The target is a DUF4274 domain-containing protein from Bacillaceae: MKHTTKRIIEKFPMLEEKILAHESGLSAEEAIQSLDCIEQTFLKLAWFFENPNHANFDLTSLYKNLEDDWLEWALELITLYFRQDTYLIKKPSFSIIKENDSNYLNQSQFANYLTEHGLKYDRAKVKNYYDRGIIPEADLIISNTKYWSIESVQAYCEKEKGKL

The starting design is a 76-residue minibinder: DDDLERQLIQLLEEALDILRERIYIKRARRGSSRRDRRRARRRRRRRRDYLRRLMKKLNRVFLEFQDAIADREDRQ

Predicted starting complex, target first:
């Protein structure tokens, strides 16, 4: 039994018998009928942890069904699950092209974007100009880290290029 | 080298960072100017939108992980 599954059982002891019974053929419909929405969500997550090859777990159900405190705990469990395996997946079946569709850049990425587009900006210059009000306000602040949307960075870049 | 698990861990940790900040801000109250309240509301909305997009990207990568492990399992 996985560490993550044991933690789920510690929080929801009534799920233990349903997790064990799933291996002996208890249907998903029968298992969830007596459970509330939160309990059902963690039961399905435990099924994924115990048999990931055969579970079809939908991560969007977490943020649909769980309030922020439960959602945080669920994501911590999933992170723990992946970190218990200290080895990378050896299967070469995914050639996932890196998706570079982050819509937000931090100060260093902002400076790199400007430098790549012909302006001589480093991170210190971005910080200085931000403190002076020359660079627009951050569009998003997470844990005291400032982020700008790609649109804001592009608009600033075009404005500065026009001055050359 | 397979980057899928690394990508999942990075996305999970980023989502956790956003979520922990959102929980923290939700419990705080601020009495301040109307301009400051409007700025805070816009940032909060953007944080929520960013978390939603990140969860969708995470789910897409997670489904690909599930498909990959299902394909590997069939030789026993």
């Amino acid at each position: 039994m996985k560490h993550t599954t044991k933690r789920i059982i510690e929080k929801f002891p009534m799920l233990e018998e349903k997790i064990l019974a799933h291996e002996s053929g208890l249907s998903a419909e029968e298992a969830i009928q007596s459970l509330d929405c939160i309990e059902q969500t963690f039961l399905k997550l435990a099924w994924f942890f115990e048999n990931p090859n055969h579970a079809n777990f939908d991560l969007t159900s977490l943020y649909k069904n769980l309030e922020d405190d439960w959602l945080e705990w669920a994501l911590e469990l999933i992170t723990l699950y992946f970190r218990q395996d200290t080895y990378l997946i050896k299967k070469p079946s995914f050639s996932i092209i890196k998706e570079n569709d982050s819509n937000y850049l931090n100060q260093s990425q902002f400076a790199n974007y400007l430098t790549e587009h012909g302006l001589k900006y480093d991170r210190a210059k971005v910080k200085n100009y931000y403190d002076r009000g020359i660079i627009p306000e951050a569009d998003l602040i997470i844990s005291n880290t400032k982020y700008w949307s790609i649109e804001s960075v592009q608009a600033y870049c075009e404005k500065e290029k026009g001055k050359l | 080298d397979d980057d899928l698990e690394r990508q999942l861990i990075q996305l999970l940790e980023e989502a956790l960072d956003i979520l922990r900040e959102r929980i923290y801000i939700k419990r705080a109250r601020r009495g301040s100017s109307r301009r400051d309240r409007r700025r805070a509301r816009r940032r909060r909305r953007r944080r929520r939108d960013y978390l939603r997009r990140l969860m969708k990207k995470l789910n897409r990568v997670f489904l690909e992980f599930q498909d990959a492990i299902a394909d590997r399992e069939d030789r026993q």

The binder lays two helices across the target. Its nonpolar side chains cover a patch around the target's Leu59, Leu75, Ile78 and Phe82, while its arginines pair with the target's acidic Asp68, Glu72, Glu76, Glu137 and Asp139. All structures and outcomes here come from computation, and no binding has been measured. Swaps are always in the binder, and the starting design is the first lead.

## Variant 1

Given Gln7 to Met, Leu12 to Ser and Arg60 to Tyr, predicted binding drops. Leu12 rests against the target's Ile78, Thr79 and Phe82, whereas the small, polar serine only grazes this patch. That loss probably outweighs Met7's new contact with target Ile96. Position 60 has no lasting contact either way.

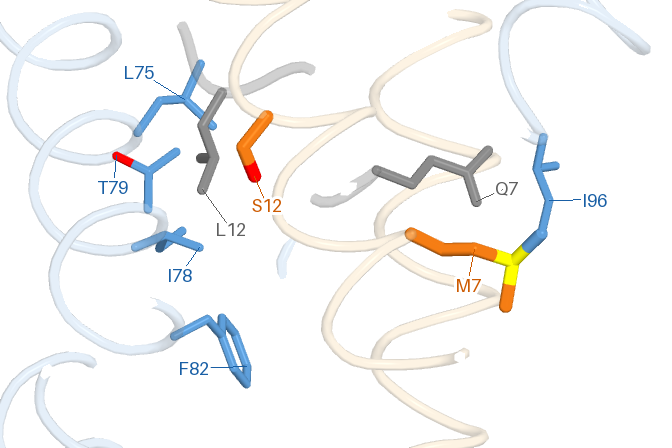
Leu12 to Ser and Gln7 to Met near target Ile78, Thr79, Phe82 and Ile96, with old side chains gray, new ones orange and target residues blue. Throughout, dashed lines are the polar contacts of just the one model drawn; the text counts only contacts that most of the models share.

## Variant 2

When Glu13 to Trp and Asn59 to Gln enter the current lead, modelled binding weakens. Trp13 finds the target's Ile96 and Tyr104 but gives up a salt bridge to its Arg83. Gln59 keeps the hydrogen bond to the backbone of target Leu59, while trading target Thr60 for Asp58. The binder also shifts, so the lost charge pair is only one possible cause.

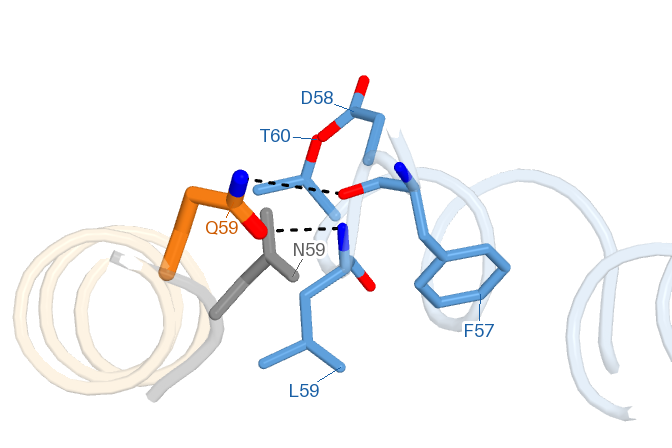
Asn59 to Gln beside target Asp58, Leu59 and Thr60, with the old binder overlaid on the new pose.

## Variant 3

Asp2 to Tyr and Glu21 to Leu yield a looser predicted binder. Both original residues lie at the fringe, and neither replacement gains a firm contact. The binder moves, however, and its Arg39 and Arg43 lose their salt bridges to target Glu137, while its Ile18 leaves target Ile142. This rearrangement may matter more than the local changes.

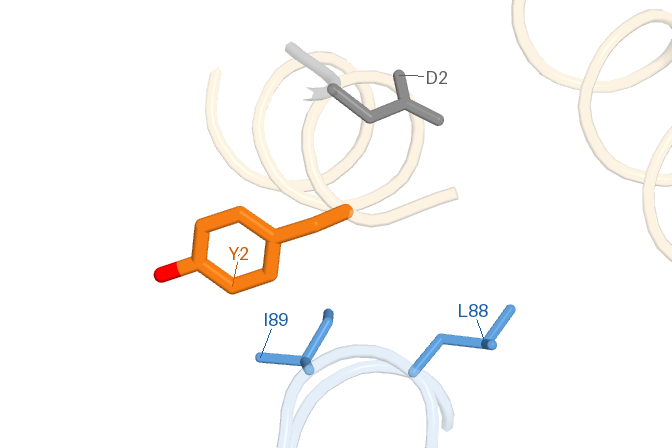
Asp2 to Tyr near target Leu88 and Ile89, with the old binder overlaid on the new pose.

## Variant 4

The variant with Glu5 to Ile, Ile9 to Leu and Ala70 to Lys is predicted to gain affinity. Ile5 replaces a charge beside the target's Phe82 ring with a nonpolar group and also reaches its Thr86. Leu9 keeps target Phe82 and Arg83 and adds Thr79. Lys70 hydrogen-bonds to target Asn56, where alanine had no steady partner. Any of the three could contribute, and all pass into the new lead.

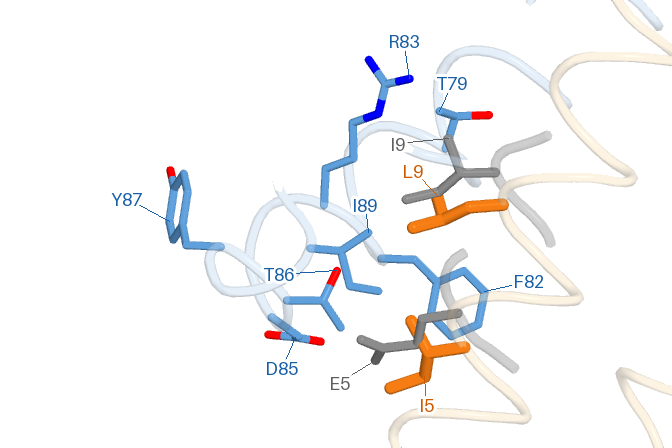
Ile9 to Leu and Glu5 to Ile beside target Thr79, Phe82, Arg83 and Thr86.

## Variant 5

Given Glu14 to Gln and Phe65 to Tyr, computed binding stays level. Gln14 loses most of the glutamate's contact with target Ser95 and Ile96, including a backbone hydrogen bond. Tyr65 meets target Phe82 as phenylalanine does, so the site seems to accept either ring. The current lead stands.

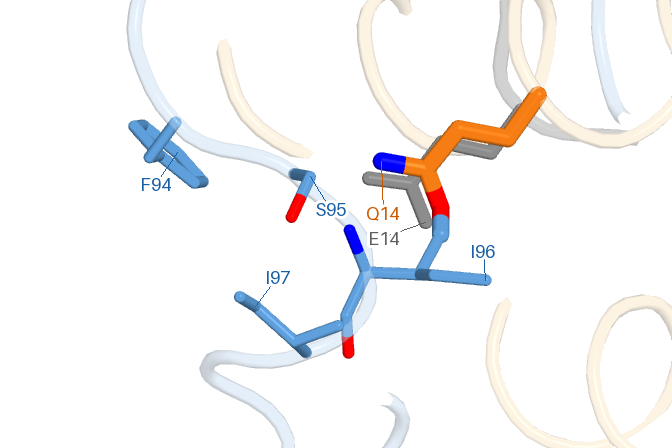
Glu14 to Gln near target Ser95 and Ile96.

## Variant 6

When Leu8 to Trp and Leu11 to Thr are introduced, predicted binding is greatly weakened. No reliable bound arrangement emerges, so new contacts cannot be read. In the current lead, Leu8 sits against target Phe82 and Leu11 only brushes target Ile96. Tryptophan may crowd the nonpolar patch, or threonine may destabilize the binder's helix.

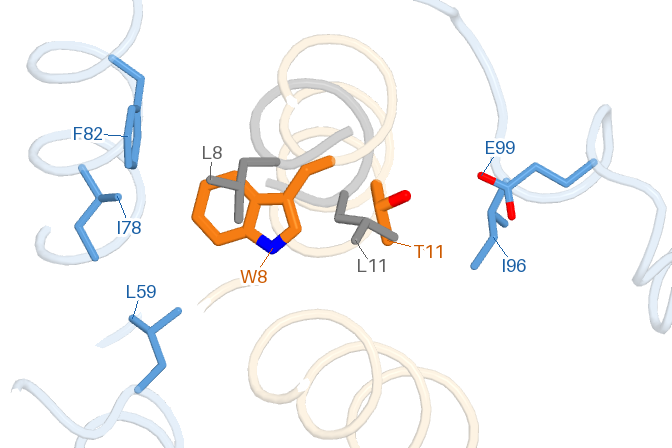
Leu8 to Trp and Leu11 to Thr, overlaid on the earlier design's pose near target Ile78, Phe82 and Ile96.

## Variant 7

Glu21 to Gln and Phe65 to Tyr yield a tighter predicted binder. Glu21 hardly reaches target Ile141, but Gln21 lies against it and hydrogen-bonds to its backbone. An amide can donate a hydrogen bond, which a carboxylate cannot. Tyr65 again keeps the contact with target Phe82, and binder Arg22 picks up target Asp69. Gln21 is the likelier contributor, although it is never tested alone. Both swaps are carried forward.

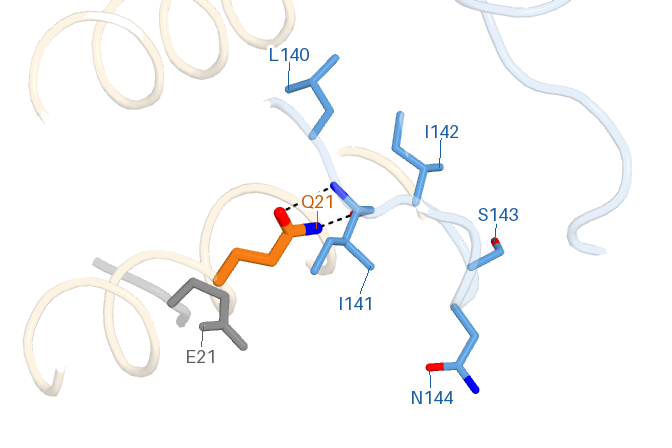
Glu21 to Gln beside target Leu140, Ile141 and Ile142.

## Variant 8

The variant with Gln10 to Asn and Arg44 to Ala is expected to gain affinity. The shorter Asn10 settles against target Ser93, which glutamine only skims. Position 44 has no steady partner, though alanine favors helices and may ease repulsion among the binder's many arginines. Elsewhere, binder Arg22 trades target Asp69 for a salt bridge to Asp68, and binder Ile23 meets target Asp68 and Glu72. Binder Leu12 loses target Leu75 and Thr79. The cause of the gain is unresolved, and this variant becomes the current lead.

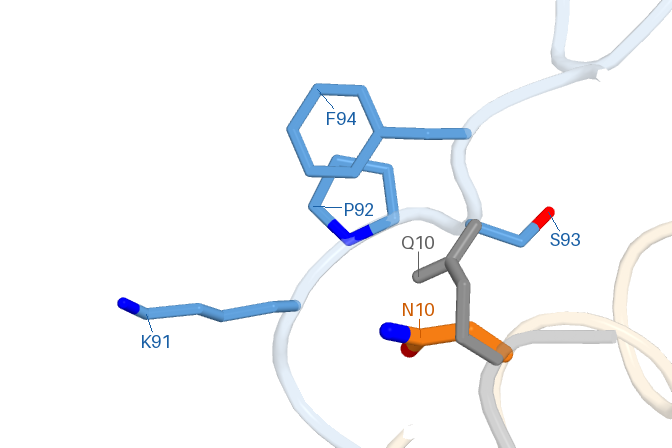
Gln10 to Asn beside target Ser93 and Phe94.

## Variant 9

Given Glu14 to Gln, Asn59 to Val and Phe62 to His, predicted binding drops sharply. The binder can no longer be placed with confidence. In the current lead, Phe62 nestles among the target's Phe48, Phe57, Leu59 and Phe82, a poor setting for polar histidine. Asn59 hydrogen-bonds to the backbone of target Leu59, as valine's side chain cannot. These are likelier causes than Gln14, which appears tolerated in variant 5.

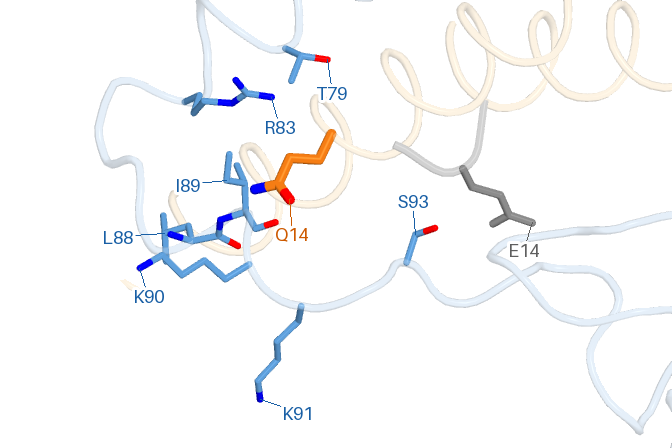
Glu14 to Gln, overlaid on the earlier design's pose near target Arg83, Ile89 and Ser93.

## Variant 10

When Asp1 to Met and Arg52 to Met are introduced, modelled binding is essentially unchanged. Position 1 makes no steady contact, and Met52 leans on target Tyr63 as arginine does. That contact appears to need a long side chain more than a charge. Neither swap is kept.

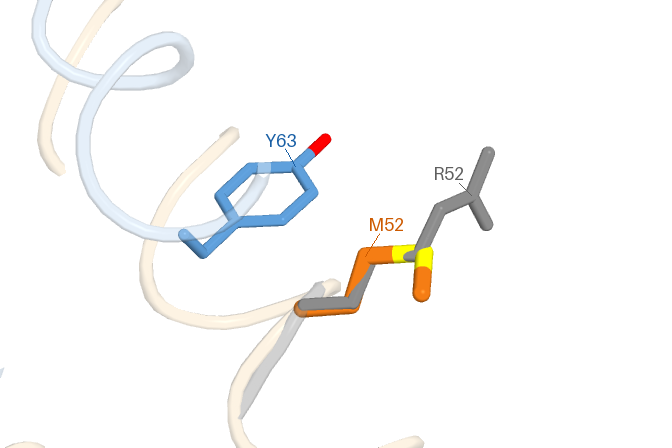
Arg52 to Met beside target Tyr63, with the old binder overlaid on the new pose.

## Variant 11

Tyr50 to Val and Lys57 to Arg yield a binder predicted to match the current lead. Tyr50 hydrogen-bonds to target Ser95 and touches target Ile96, Ile97 and Ile142, and valine loses all of this. Position 57 has no steady partner before or after. Binder Leu12 regains target Leu75 and Thr79, which may compensate, but the contacts do not fully explain the tie. The lead is retained.

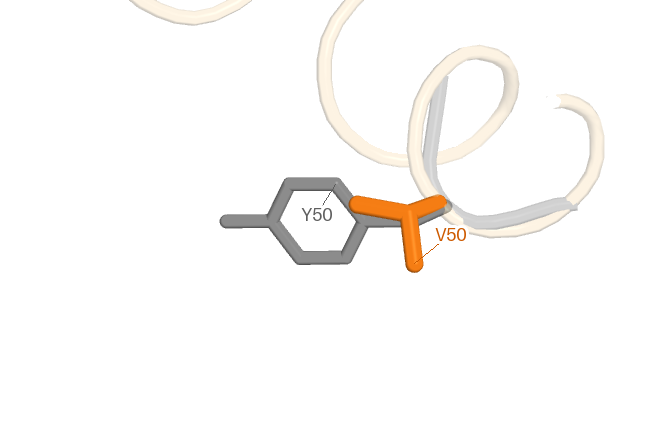
Tyr50 to Val, with the old binder overlaid on the new pose and no target residue near enough to draw.

## Variant 12

The variant with Arg53 to Glu and Met55 to Ile is predicted to keep the affinity of the current lead. Reversing the charge at 53 removes a salt bridge to target Asp101 and most contact with target Ile96. Ile55 stays on target Tyr63 and exchanges target Leu75 for Thr60. The salt bridge thus seems dispensable here, but neither swap is adopted.

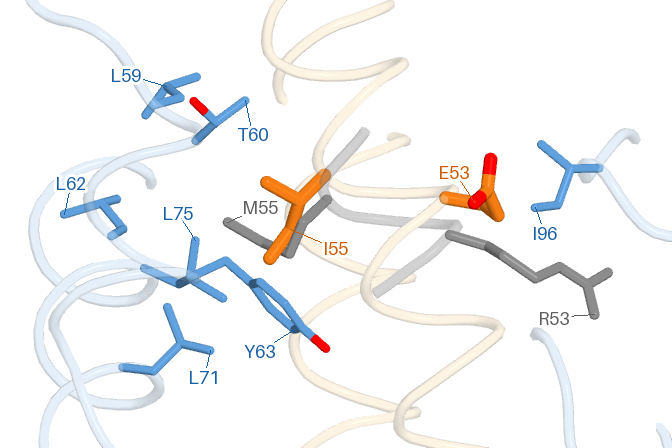
Met55 to Ile and Arg53 to Glu near target Thr60, Tyr63, Leu75 and Ile96.

## Variant 13

Given Arg22 to Lys and Tyr50 to Met, computed binding drops. Lys22 keeps the charge but loses arginine's salt bridge to target Asp68, and Met50 holds none of the tyrosine's partners. Binder Ile23 and Arg27 also leave the acidic patch, although binder Arg47 now pairs with target Asp68. Since variant 11 tolerates losing Tyr50, suspicion falls on position 22, where arginine's broad guanidinium group may suit the carboxylate better.

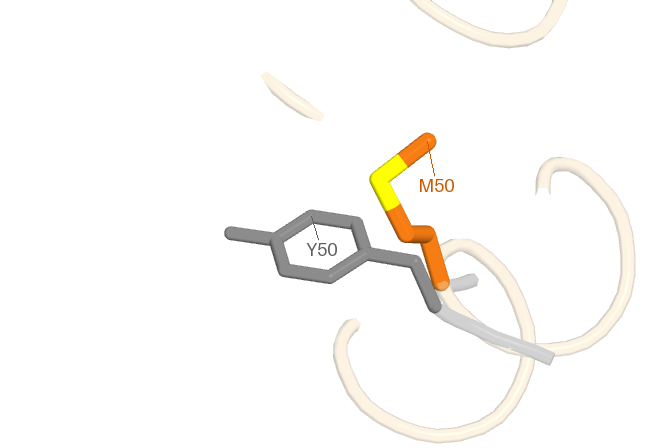
Tyr50 to Met, with the old binder overlaid on the new pose and no target residue within drawing range.

## Variant 14

When Arg47 to Trp, Tyr50 to Val and Phe62 to Leu are introduced, predicted binding is weakened. Trp47 loses arginine's hydrogen bond to the backbone of target Asp139 and its contact with target Leu140. Neighboring binder Arg46 loses its salt bridge to that aspartate, and Val50 again lacks a partner. Leu62 keeps phenylalanine's nonpolar neighbors but may fill the space less well. The cost could arise at either site.

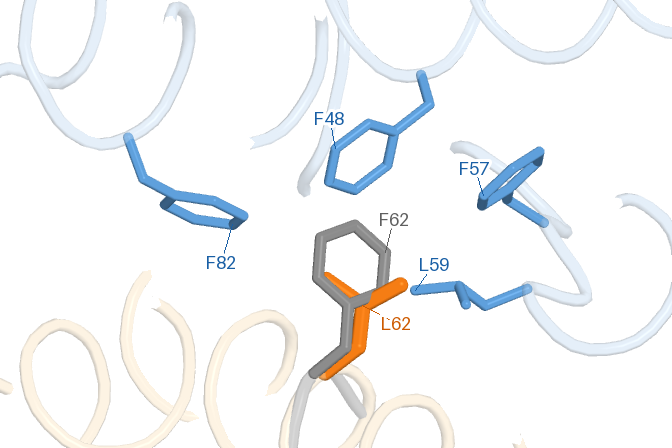
Phe62 to Leu among target Phe48, Phe57, Leu59 and Phe82, with the old binder overlaid on the new pose.

## Variant 15

Arg48 to Leu and Lys70 to Arg yield a binder modelled as equivalent to the current lead. Leu48 gives up target Tyr63 and a salt bridge to target Asp68. Where Lys70 now only brushes target Asn53, Arg70 hydrogen-bonds to target Asn56 and the backbone of target Asn53 and Ala55. Gain and loss may cancel, or both may be minor. The lead stays.

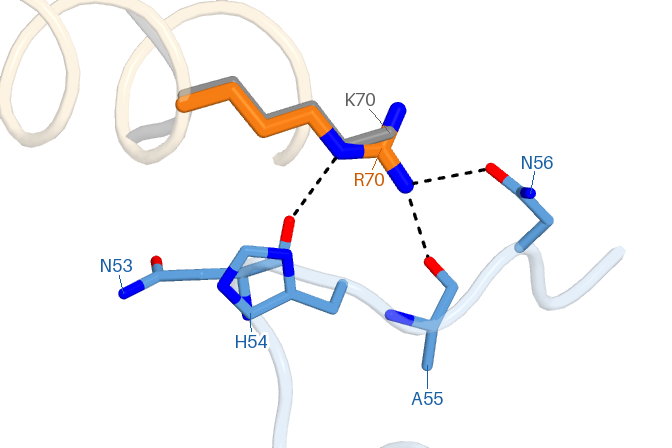
Lys70 to Arg beside target Asn53, Ala55 and Asn56.

## Variant 16

The variant with Glu14 to Phe and Ile23 to Pro is predicted to lose affinity. Phe14 trades a hydrogen bond to target Ser95 for contact with target Pro92, Ile97 and Ile142. Pro23 loses isoleucine's hold on target Asp68 and Glu72, and binder Arg22, Lys26 and Arg27 lose salt bridges to target Asp68 and Asp69. Proline lacks the backbone NH that a helix needs, so it plausibly distorts this stretch.

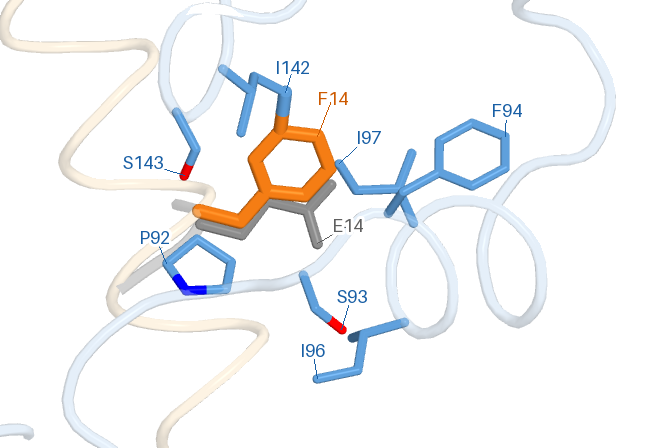
Glu14 to Phe near target Pro92, Ile97 and Ile142.

## Variant 17

Given Glu13 to Asp, Ile23 to Phe and Phe62 to Leu, modelled binding drops. Asp13 preserves the salt bridge to target Arg83, and Leu62 again retains its neighbors. Bulky Phe23 only skims the acidic patch. Binder Lys26 and Arg27 lose their salt bridges there, while binder Arg22 moves from target Asp68 to Asp69 and Glu72. This disturbance, the smaller residue at 62, or both may be responsible.

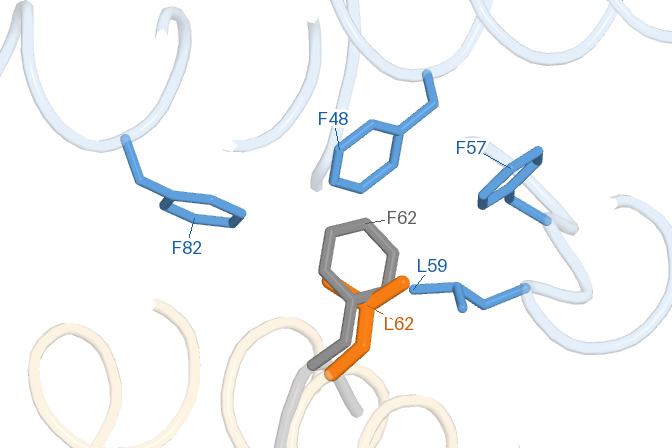
Phe62 to Leu among target Phe48, Phe57, Leu59 and Phe82.

## Variant 18

When Glu14 to Gln and Arg48 to Lys are introduced, predicted binding is essentially unchanged. Gln14 exchanges the hydrogen bond to target Ser95 for contact with target Ile96, which binder Tyr50 leaves. Lys48 stays on target Tyr63 without the salt bridge to target Asp68. As in variants 5 and 15, these polar contacts look expendable. Neither swap is kept.

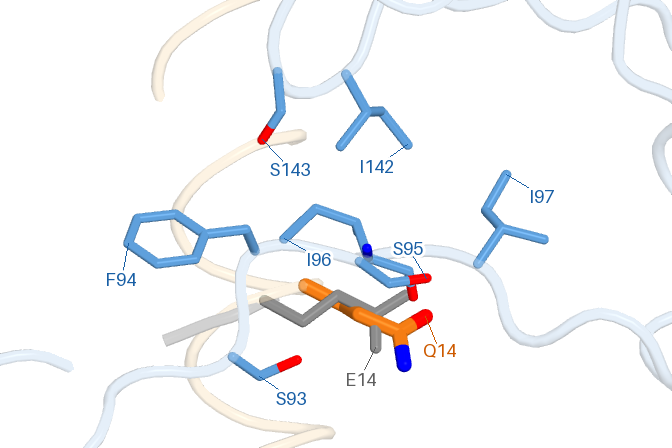
Glu14 to Gln near target Ser95 and Ile96.

## What the target favors

The best design overall is variant 8: DDDLIRQLLNLLEEALDILRQRIYIKRARRGSSRRDRRRARRRARRRRDYLRRLMKKLNRVFLEYQDAIKDREDRQ

It carries Glu5 to Ile, Ile9 to Leu, Gln10 to Asn, Glu21 to Gln, Arg44 to Ala, Phe65 to Tyr and Ala70 to Lys. Its interface is modelled with confidence, and its predicted binding is far better than that of the starting design.

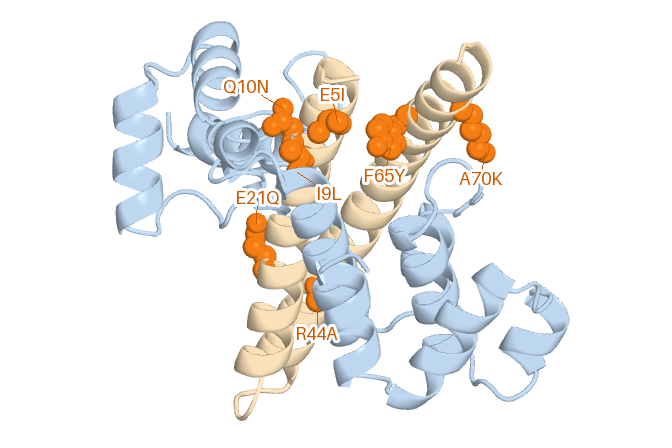
The final complex, with the target pale blue, the binder pale orange and side chains that differ from the start as orange spheres.

The predictions favor nonpolar cover around target Phe82: aliphatic side chains at binder positions 5, 8, 9 and 12, phenylalanine at 62 and an aromatic ring at 65. Around this core they favor an acid at 13 for target Arg83, and amides at 21 and 59 for the backbone of target Ile141 and Leu59. Binder Arg22, Ile23, Lys26 and Arg27 suit the patch around target Asp68 and Asp69, while binder Arg46 and Arg47 suit target Asp139. Binder positions 1, 48, 52, 53, 55 and 57 appear more forgiving, as do glutamine at 14 and valine at 50.

Because the swaps come in groups, each warning is an inference. The predictions argue against polar residues at 12 or 62, tryptophan at 8, valine at 59, proline or a bulky ring at 23, and changes that pull the end of the binder's first helix away from the target's acidic patch.